The target is large ribosomal subunit protein uL11B from Halalkalibacterium halodurans.

Target sequence: MEKVIKQIVTINLEAGKANPAKVGKDLAPTGINLLGFCNQYNEMTKLQLGLVVPAKITIYEDRSFNVKLKTPPAAFLLKKYAGVEKGAAQPGKEVVGSITTQQLRTIAEIKLPDLNTTSIDRAMKIIAGTARNMGINIEDD

Starting nanobody, numbered sequentially: QLQLVESGGGLVQAGGSMRLSCAASRNTDDYAMGWHRQAPGKQRELVAKIFATSTSYADSVKGRFTISRDNTKNTVYLQMNSLKVEDTAVYYCAAQRFGPVEIYWGQGTQVTVSS

Predicted starting complex, target first:
Amino acid sequence: MEKVIKQIVTINLEAGKANPAKVGKDLAPTGINLLGFCNQYNEMTKLQLGLVVPAKITIYEDRSFNVKLKTPPAAFLLKKYAGVEKGAAQPGKEVVGSITTQQLRTIAEIKLPDLNTTSIDRAMKIIAGTARNMGINIEDD
Amino acid sequence: QLQLVESGGGLVQAGGSMRLSCAASRNTDDYAMGWHRQAPGKQRELVAKIFATSTSYADSVKGRFTISRDNTKNTVYLQMNSLKVEDTAVYYCAAQRFGPVEIYWGQGTQVTVSS
């Protein structure tokens, strides 16, 4: 019969490298089989290029779960394209890096499947907002 | 549909160098690009990858192999130095967007390192 959703958890993991120690903080309280999840995730991602592949885990009242893979967080992509390791401590006062408008479009295209819009222009505005909150400038060029 | 064509493989003496090339049929700025290899009887393994400005390498090739890309030519390179017999494998170029997305593979190029 229809299962009742208890909880939804999204975690960032490297493809093929999930283990109970890495996921325990986020998933042990949920009561699911941690080793079972890690084995399933690693099988689902074993042929990836070692990229970060977030997992959206839907957990049901009976402690069963469903795994859906997602695109990386916008903050992760922004840091990679800007070549920085951390966002600004004071975003309004400090700039830690920059990306071009073309790089912004590229990031928006990557994120578009997971955003609640089909418009690239709206996706770019969403990503630009995240960039501002991190101290990453968007440069025309 | 993205197509990938590898070139540059062949026979080389141990200690030698070789550069592999992977030409893409279109721009790949929104892809992670990488090289995998498969030796006889072994599983395909990731050798090197590049995404934006970030690179990473398998431990077995660190310091010997370098991945780079030229986006104006839609081409990714794998420079292989100090080659060893155990580097003998078919080398595959791969391209992938993040998430549960299709992996595009080239047809592979044979690298054979003789002692």
């Amino acid at each position: 019969m229809e299962k009742v959703i208890k909880q939804i958890v999204t975690i960032n993991l490297e493809a093929g490298k999930a283990n109970p120690a890495k996921v325990g903080k986020d998933l042990a309280p949920t009561g699911i089989n941690l080793l079972g999840f890690c084995n399933q995730y690693n099988e689902m991602t074993k042929l990836q290029l070692g990229l970060v592949v977030p997992a959206k885990i839907t957990i049901y009242e009976d402690r069963s779960f469903n795994v859906k893979l997602k695109t990386p967080p916008a903050a992760f992509l922004l840091k990679k394209y800007a070549g920085v390791e951390k966002g600004a401590a004071q975003p309004g006062k400090e700039v830690v890096g920059s990306i071009t408008t073309q790089q912004l479009r590229t990031i928006a295209e990557i994120k578009l499947p997971d955003l609640n819009t089909t418009s690239i222009d709206r996706a770019m505005k969403i990503i630009a907002g995240t960039a501002r909150n991190m101290g990453i400038n968007i440069e025309d060029d | 549909q993205l197509q990938l064509v590898e070139s540059g493989g062949g026979l080389v003496q141990a200690g030698g160098s070789m550069r592999l090339s992977c030409a893409a049929s279109r721009n790949t700025d929104d892809y992670a690009m990488g090289w995998h290899r498969q030796a006889p009887g072994k599983q395909r393994e990731l050798v090197a990858k590049i995404f934006a400005t970030s690179t990473s390498y398998a431990d077995s090739v660190k310091g010997r192999f370098t991945i780079s890309r030229d986006n104006t030519k839609n081409t990714v390179y794998l420079q292989m130095n100090s080659l060893k017999v155990e580097d003998t494998a078919v080398y595959y170029c791969a391209a992938q967007r993040f998430g549960p997305v299709e992996i595009y593979w080239g047809q592979g190029t044979q690298v054979t390192v003789s002692s």

All structures and binding outcomes described here are computed predictions, not laboratory measurements.

## Design 1: Ala32 to Gly

Mutating the nanobody's Ala32 to Gly, in CDR1, leaves predicted binding about the same. The alanine methyl rests against target Leu51, whereas glycine only grazes target Leu49. Nearby, binder Asp30 moves away from the like charge of target Glu109 and hydrogen-bonds to Thr106, which may offset the loss. The starting nanobody remains the parent, the best design so far.

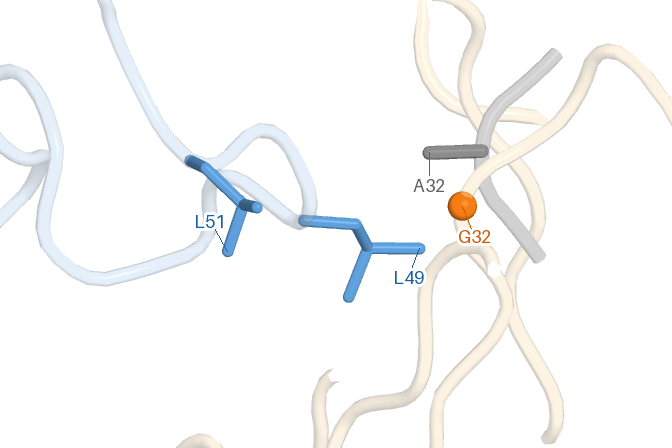
Ala32 to Gly beside target Leu49 and Leu51, with the old side chain in gray, the new one in orange and target residues in blue. Each close-up shows one of several predicted models, with close polar atoms joined by dashes; the text follows the consensus of the predictions, so the two can differ.

## Design 2: Ala32 to Leu, Lys49 to Ser, Gly99 to Gln

With Ala32 to Leu in CDR1, Lys49 to Ser in CDR2 and Gly99 to Gln in CDR3, predicted binding is stronger. The pose shifts, and Leu32 reaches target Gln48 as well as Leu51. Ser49 gives up the lysine's packing along target Leu49, Gly50 and Leu51. Where glycine made only glancing contact, Gln99 hydrogen-bonds to the backbone of target Leu69 and lies against Lys70, Thr71 and Pro113. This comparison cannot divide the credit, and all three mutations pass into the new parent.

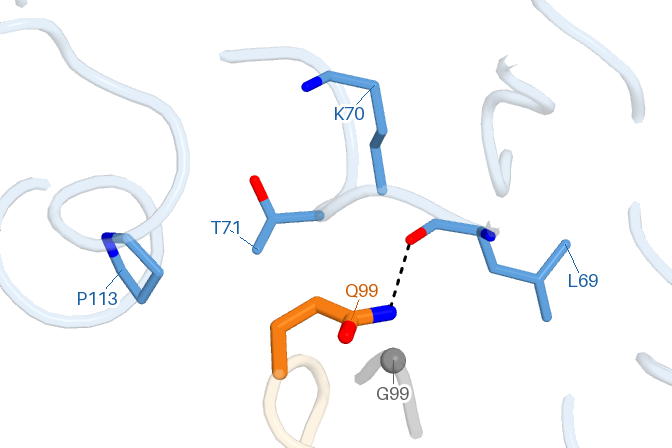
Gly99 to Gln near target Leu69, Lys70, Thr71 and Pro113, with the old binder laid onto the new pose.

## Design 3: Ser54 to Gln

Changing Ser54 to Gln in CDR2 is predicted to impair binding. Both side chains lie against target Lys80, so the local contacts do not explain the result. Elsewhere, binder Gln96 loses a hydrogen bond to target Gln48, which may contribute. Ser54 stays.

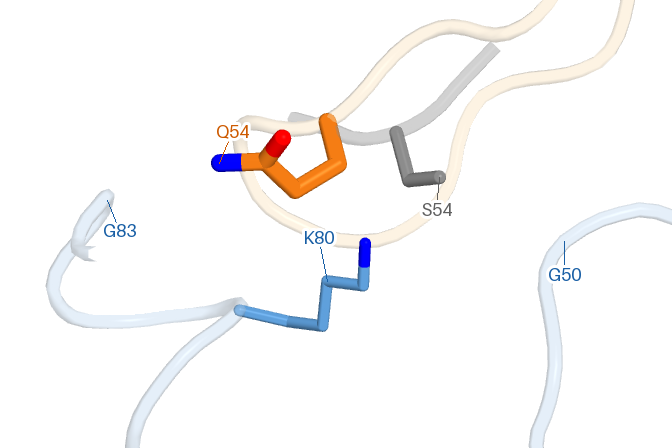
Ser54 to Gln, shown with target Gly50, Lys80 and Gly83.

## Design 4: Leu32 to Ala

Returning Leu32 to Ala makes the nanobody less likely to bind, by the model. Alanine touches target Leu49 and Leu51 but no longer reaches Gln48, and binder Phe51 loses its contact with target Leu51. In this parent, the longer hydrophobic side chain appears to fill the space beside the target more fully, and it is retained.

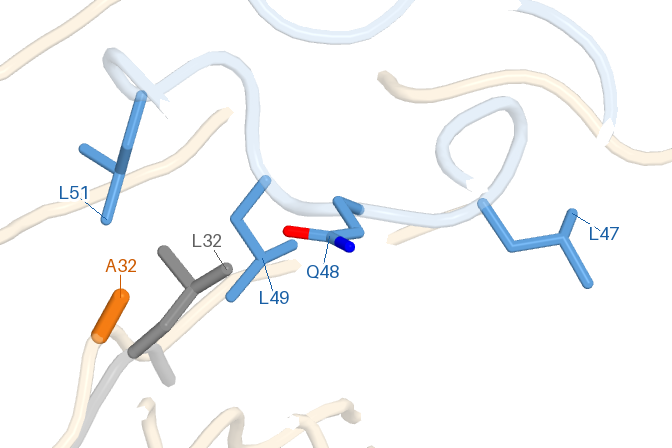
Leu32 to Ala beside target Leu47, Gln48, Leu49 and Leu51.

## Design 5: Leu32 to Ala, Phe98 to Pro, Gln99 to Gly

Combining Leu32 to Ala with two CDR3 mutations, Phe98 to Pro and Gln99 to Gly, is predicted to be tolerated, with no clear gain. In a shifted pose, Pro98 keeps the phenylalanine's contacts with target Leu51 and Ile110 and exchanges Pro72 for Leu77. Gly99 loses the hydrogen bond to target Leu69. Since Ala32 alone is unfavorable, the altered CDR3 may compensate by seating the binder differently. The parent is unchanged.

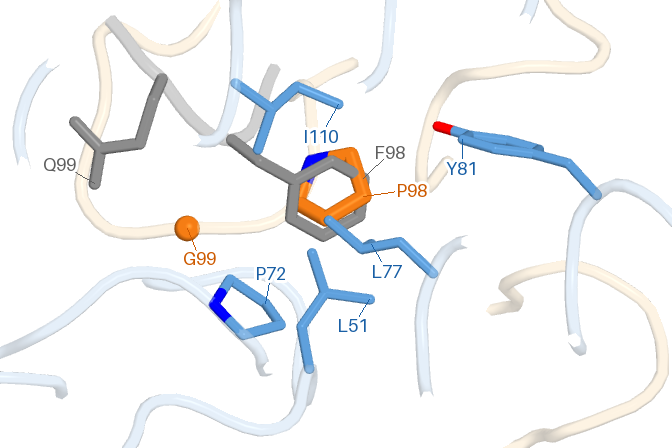
Phe98 to Pro and Gln99 to Gly near target Leu51, Pro72, Leu77 and Ile110, with the old binder laid onto the new pose.

## Design 6: Phe98 to Tyr

Phe98 to Tyr is predicted to be severely damaging. The parent's ring sits among target Leu51, Pro72 and Ile110, while the mutant cannot be placed reliably on the target. Tyrosine adds only a hydroxyl, so a plausible cause is that this nonpolar site offers the group neither room nor a hydrogen-bond partner. Phe98 is kept.

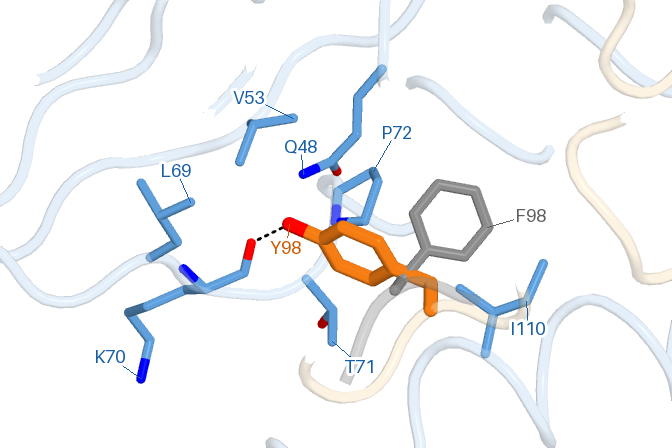
Phe98 to Tyr, with target residues including Leu69, Thr71, Pro72 and Ile110.

## Design 7: Ala52 to Val

Mutating Ala52 to Val in CDR2 is predicted to improve binding. Both residues contact target Lys80 and Tyr81, but branched valine probably covers more of the lysine's aliphatic stem and the tyrosine's ring. The neighboring binder Phe51 gains contact with target Lys80 and loses Ile110, and binder Thr53 gives up a hydrogen bond to the target backbone. This design becomes the parent.

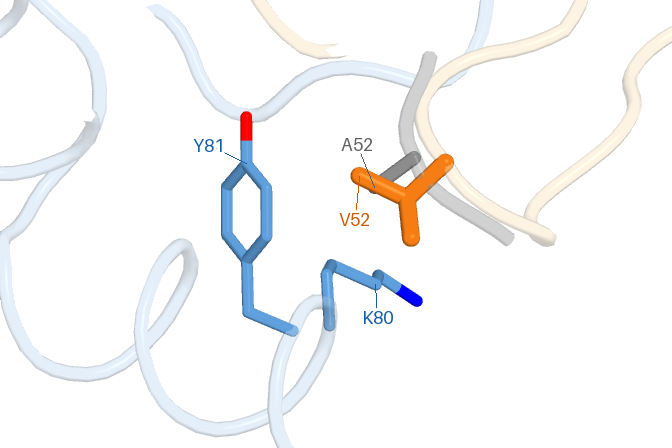
Ala52 to Val against target Lys80 and Tyr81.

## Design 8: Ser49 to Trp, Thr53 to Asp, Gln99 to His

When Ser49 to Trp and Thr53 to Asp in CDR2 join Gln99 to His in CDR3, predicted binding is much weaker. In the parent, Ser49 hydrogen-bonds to the backbone of target Leu49, Thr53 brushes target Lys80, and Gln99 lies along target Leu69 to Thr71. The mutant has no dependable pose to compare. Crowding by tryptophan is one possibility, but no single mutation can be blamed, and none is kept.

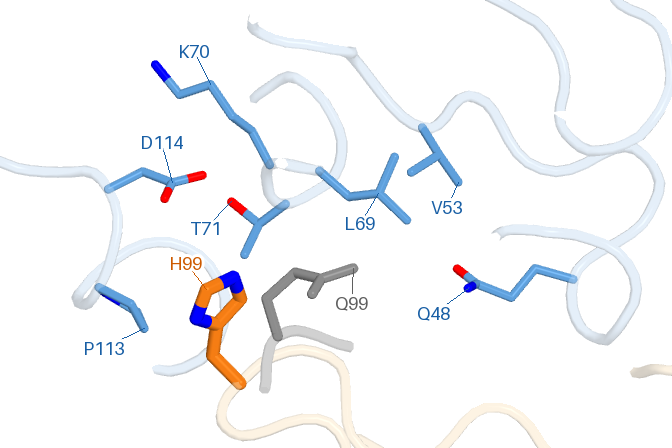
Gln99 to His, with target residues including Leu69, Lys70, Thr71 and Pro113.

## Design 9: Tyr57 to Leu

Tyr57 to Leu in CDR2 is predicted to be slightly advantageous. Either residue sits at the edge of the interface, scarcely reaching target Leu49, so the contacts offer no explanation for the small gain. Leu57 is carried into the new parent.

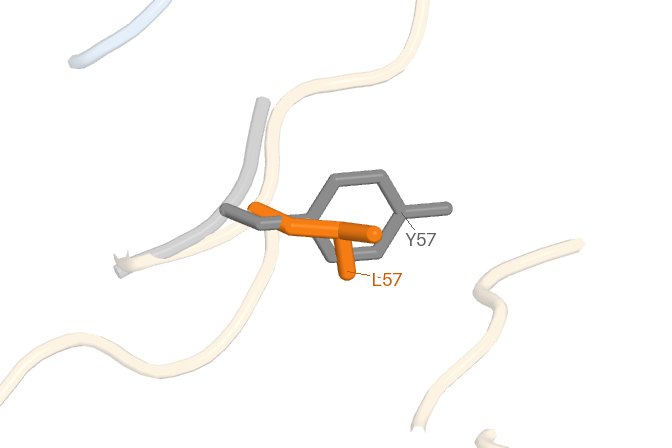
Tyr57 to Leu, with no target residue close enough to be drawn.

## Design 10: Asp30 to Tyr, Gln96 to Met, Phe98 to Val

Asp30 to Tyr in CDR1, together with Gln96 to Met and Phe98 to Val in CDR3, weakens predicted binding. Tyr30 gains packing against target Tyr81 and Thr106. However, Met96 loses the glutamine's hydrogen bond to the backbone of target Leu47, and the smaller Val98 falls short of target Leu51. Binder framework residues His36 and Leu46 also lose contact with target Leu47. These losses seem to outweigh the added aromatic contact, and the parent stands.

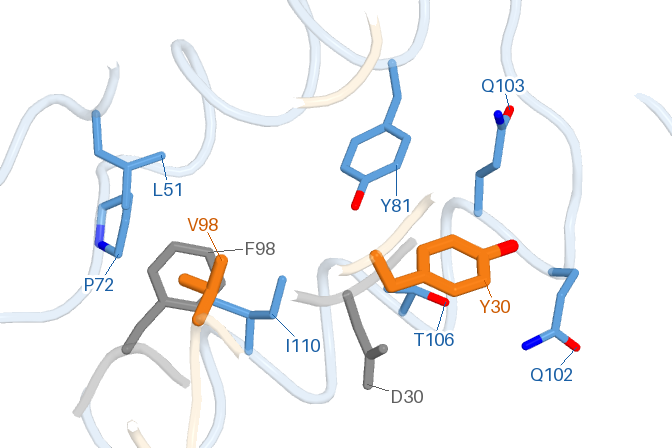
Phe98 to Val and Asp30 to Tyr, with target residues including Leu51, Pro72, Tyr81, Thr106 and Ile110.

## Design 11: Val52 to Ala, Ser54 to Asp, Pro100 to Phe

With Val52 to Ala and Ser54 to Asp in CDR2, plus Pro100 to Phe in CDR3, the design is far less likely to bind, by the model. Asp54 might be expected to pair with target Lys80, the serine's hydrogen-bond partner. Instead the binder adopts a different pose, with Asp54 bonding to target Tyr81. Ala52 loses the valine's hold on target Lys80 and Tyr81, while Phe100, replacing a proline with no consistent contact, only skims target Leu69. The individual effects cannot be separated, and all three mutations are dropped.

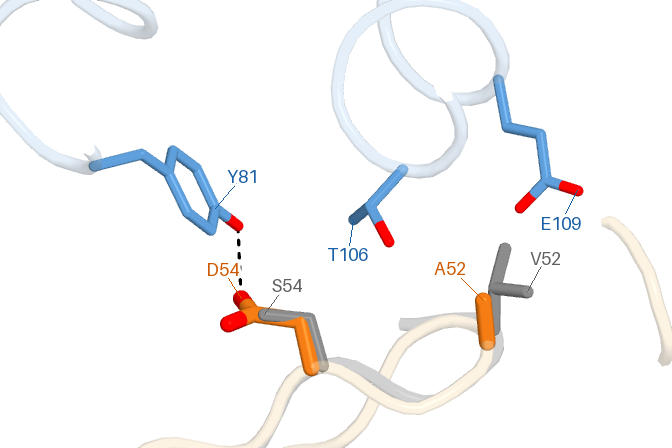
Ser54 to Asp and Val52 to Ala near target Tyr81, Thr106 and Glu109, with the old binder laid onto the new pose.

## Design 12: Gln99 to Gly

On its own, Gln99 to Gly is predicted to impair binding greatly. Packing along target Leu69, Lys70 and Thr71 gives way to faint contact with Thr71 and Pro113. A new salt bridge between binder Arg97 and target Glu109 does not make up for it. Glycine is tolerated in design 5, alongside Ala32 and Pro98, so the glutamine's value appears to depend on the surrounding residues and pose. The parent keeps Gln99.

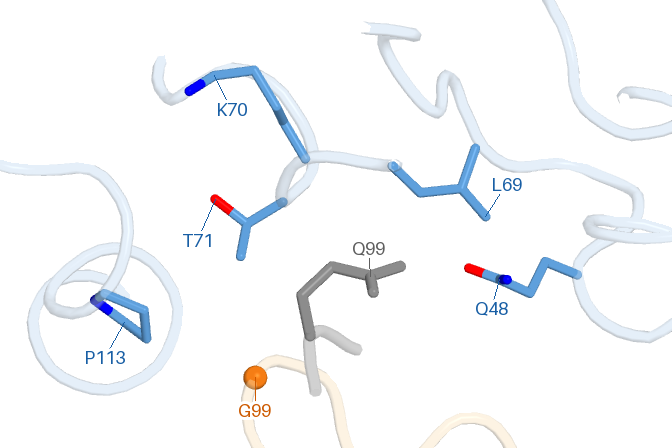
Gln99 to Gly beside target Gln48, Leu69, Lys70, Thr71 and Pro113.

## Design 13: Ser49 to Lys

Reverting Ser49 to Lys makes predicted binding much weaker. Serine sits close enough to hydrogen-bond to the backbone of target Leu49, and with lysine the model finds no convincing arrangement. The starting nanobody accommodates this lysine, which suggests that the later mutations and shifted pose leave too little room for it. Crowding would also fit the result with tryptophan in design 8. Ser49 remains.

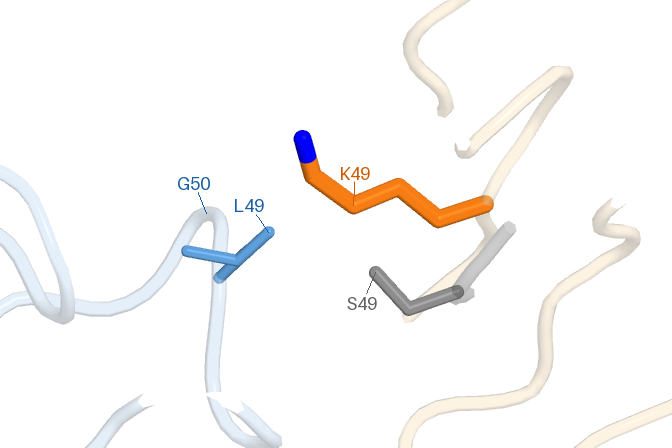
Ser49 to Lys beside target Leu49 and Gly50.

## Design 14: Phe51 to Tyr

Changing Phe51 to Tyr in CDR2 is predicted to be highly damaging. The parent's ring nestles between target Leu51 and the helix residues Phe76, Leu77, Lys80 and Tyr81, whereas the mutant's placement is uncertain. As at binder position 98, the likely cost is forcing a hydroxyl into close, largely nonpolar surroundings. Phe51 is retained.

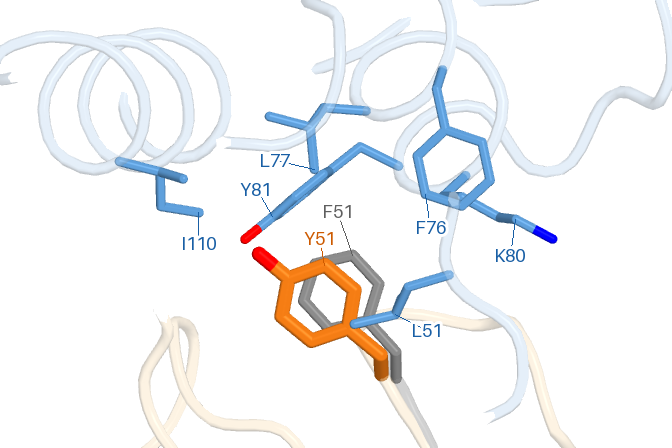
Phe51 to Tyr among target Leu51, Phe76, Leu77, Lys80, Tyr81 and Ile110.

## The final design and the target's preferences

Design 9 is the best overall, carrying Ala32 to Leu, Lys49 to Ser, Ala52 to Val, Tyr57 to Leu and Gly99 to Gln. Its predicted binding is much stronger than the starting nanobody's, although confidence in the modelled interface is moderate.

Final sequence: QLQLVESGGGLVQAGGSMRLSCAASRNTDDYLMGWHRQAPGKQRELVASIFVTSTSLADSVKGRFTISRDNTKNTVYLQMNSLKVEDTAVYYCAAQRFQPVEIYWGQGTQVTVSS

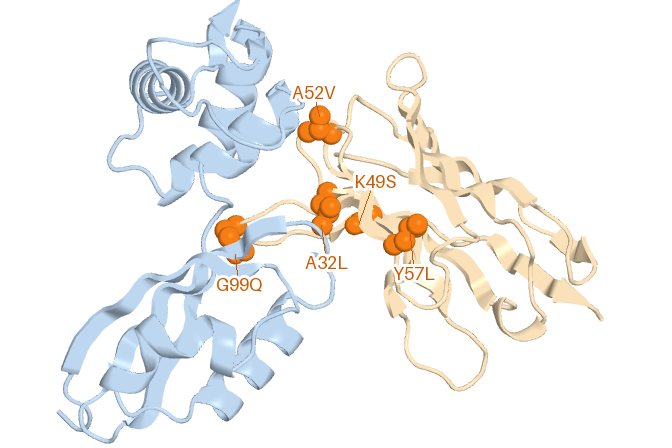
The final complex, with the target in pale blue, the binder in pale orange and side chains that differ from the start as orange spheres.

The predictions favor a nonpolar center, with binder Phe51 against target Leu51 and the helix spanning Phe76 to Tyr81, and binder Phe98 against target Leu51, Pro72 and Ile110. Beside these rings, branched aliphatic side chains do better than alanine: Leu32 on target Gln48 and Leu51, and Val52 on target Lys80 and Tyr81.

Around this center, the favored residues are polar and uncharged. Small serines at binder positions 49 and 54 hydrogen-bond to the target's Leu49 backbone and to Lys80, respectively, and Gln99 extends along target Leu69 to Thr71. Binder Gln96 bonds to the backbone of target Leu47, though its contribution is not tested alone.

In this pose, the predictions argue against a hydroxyl on either central ring, long side chains at binder positions 49 and 54, and trimming Leu32 or Gln99 in isolation.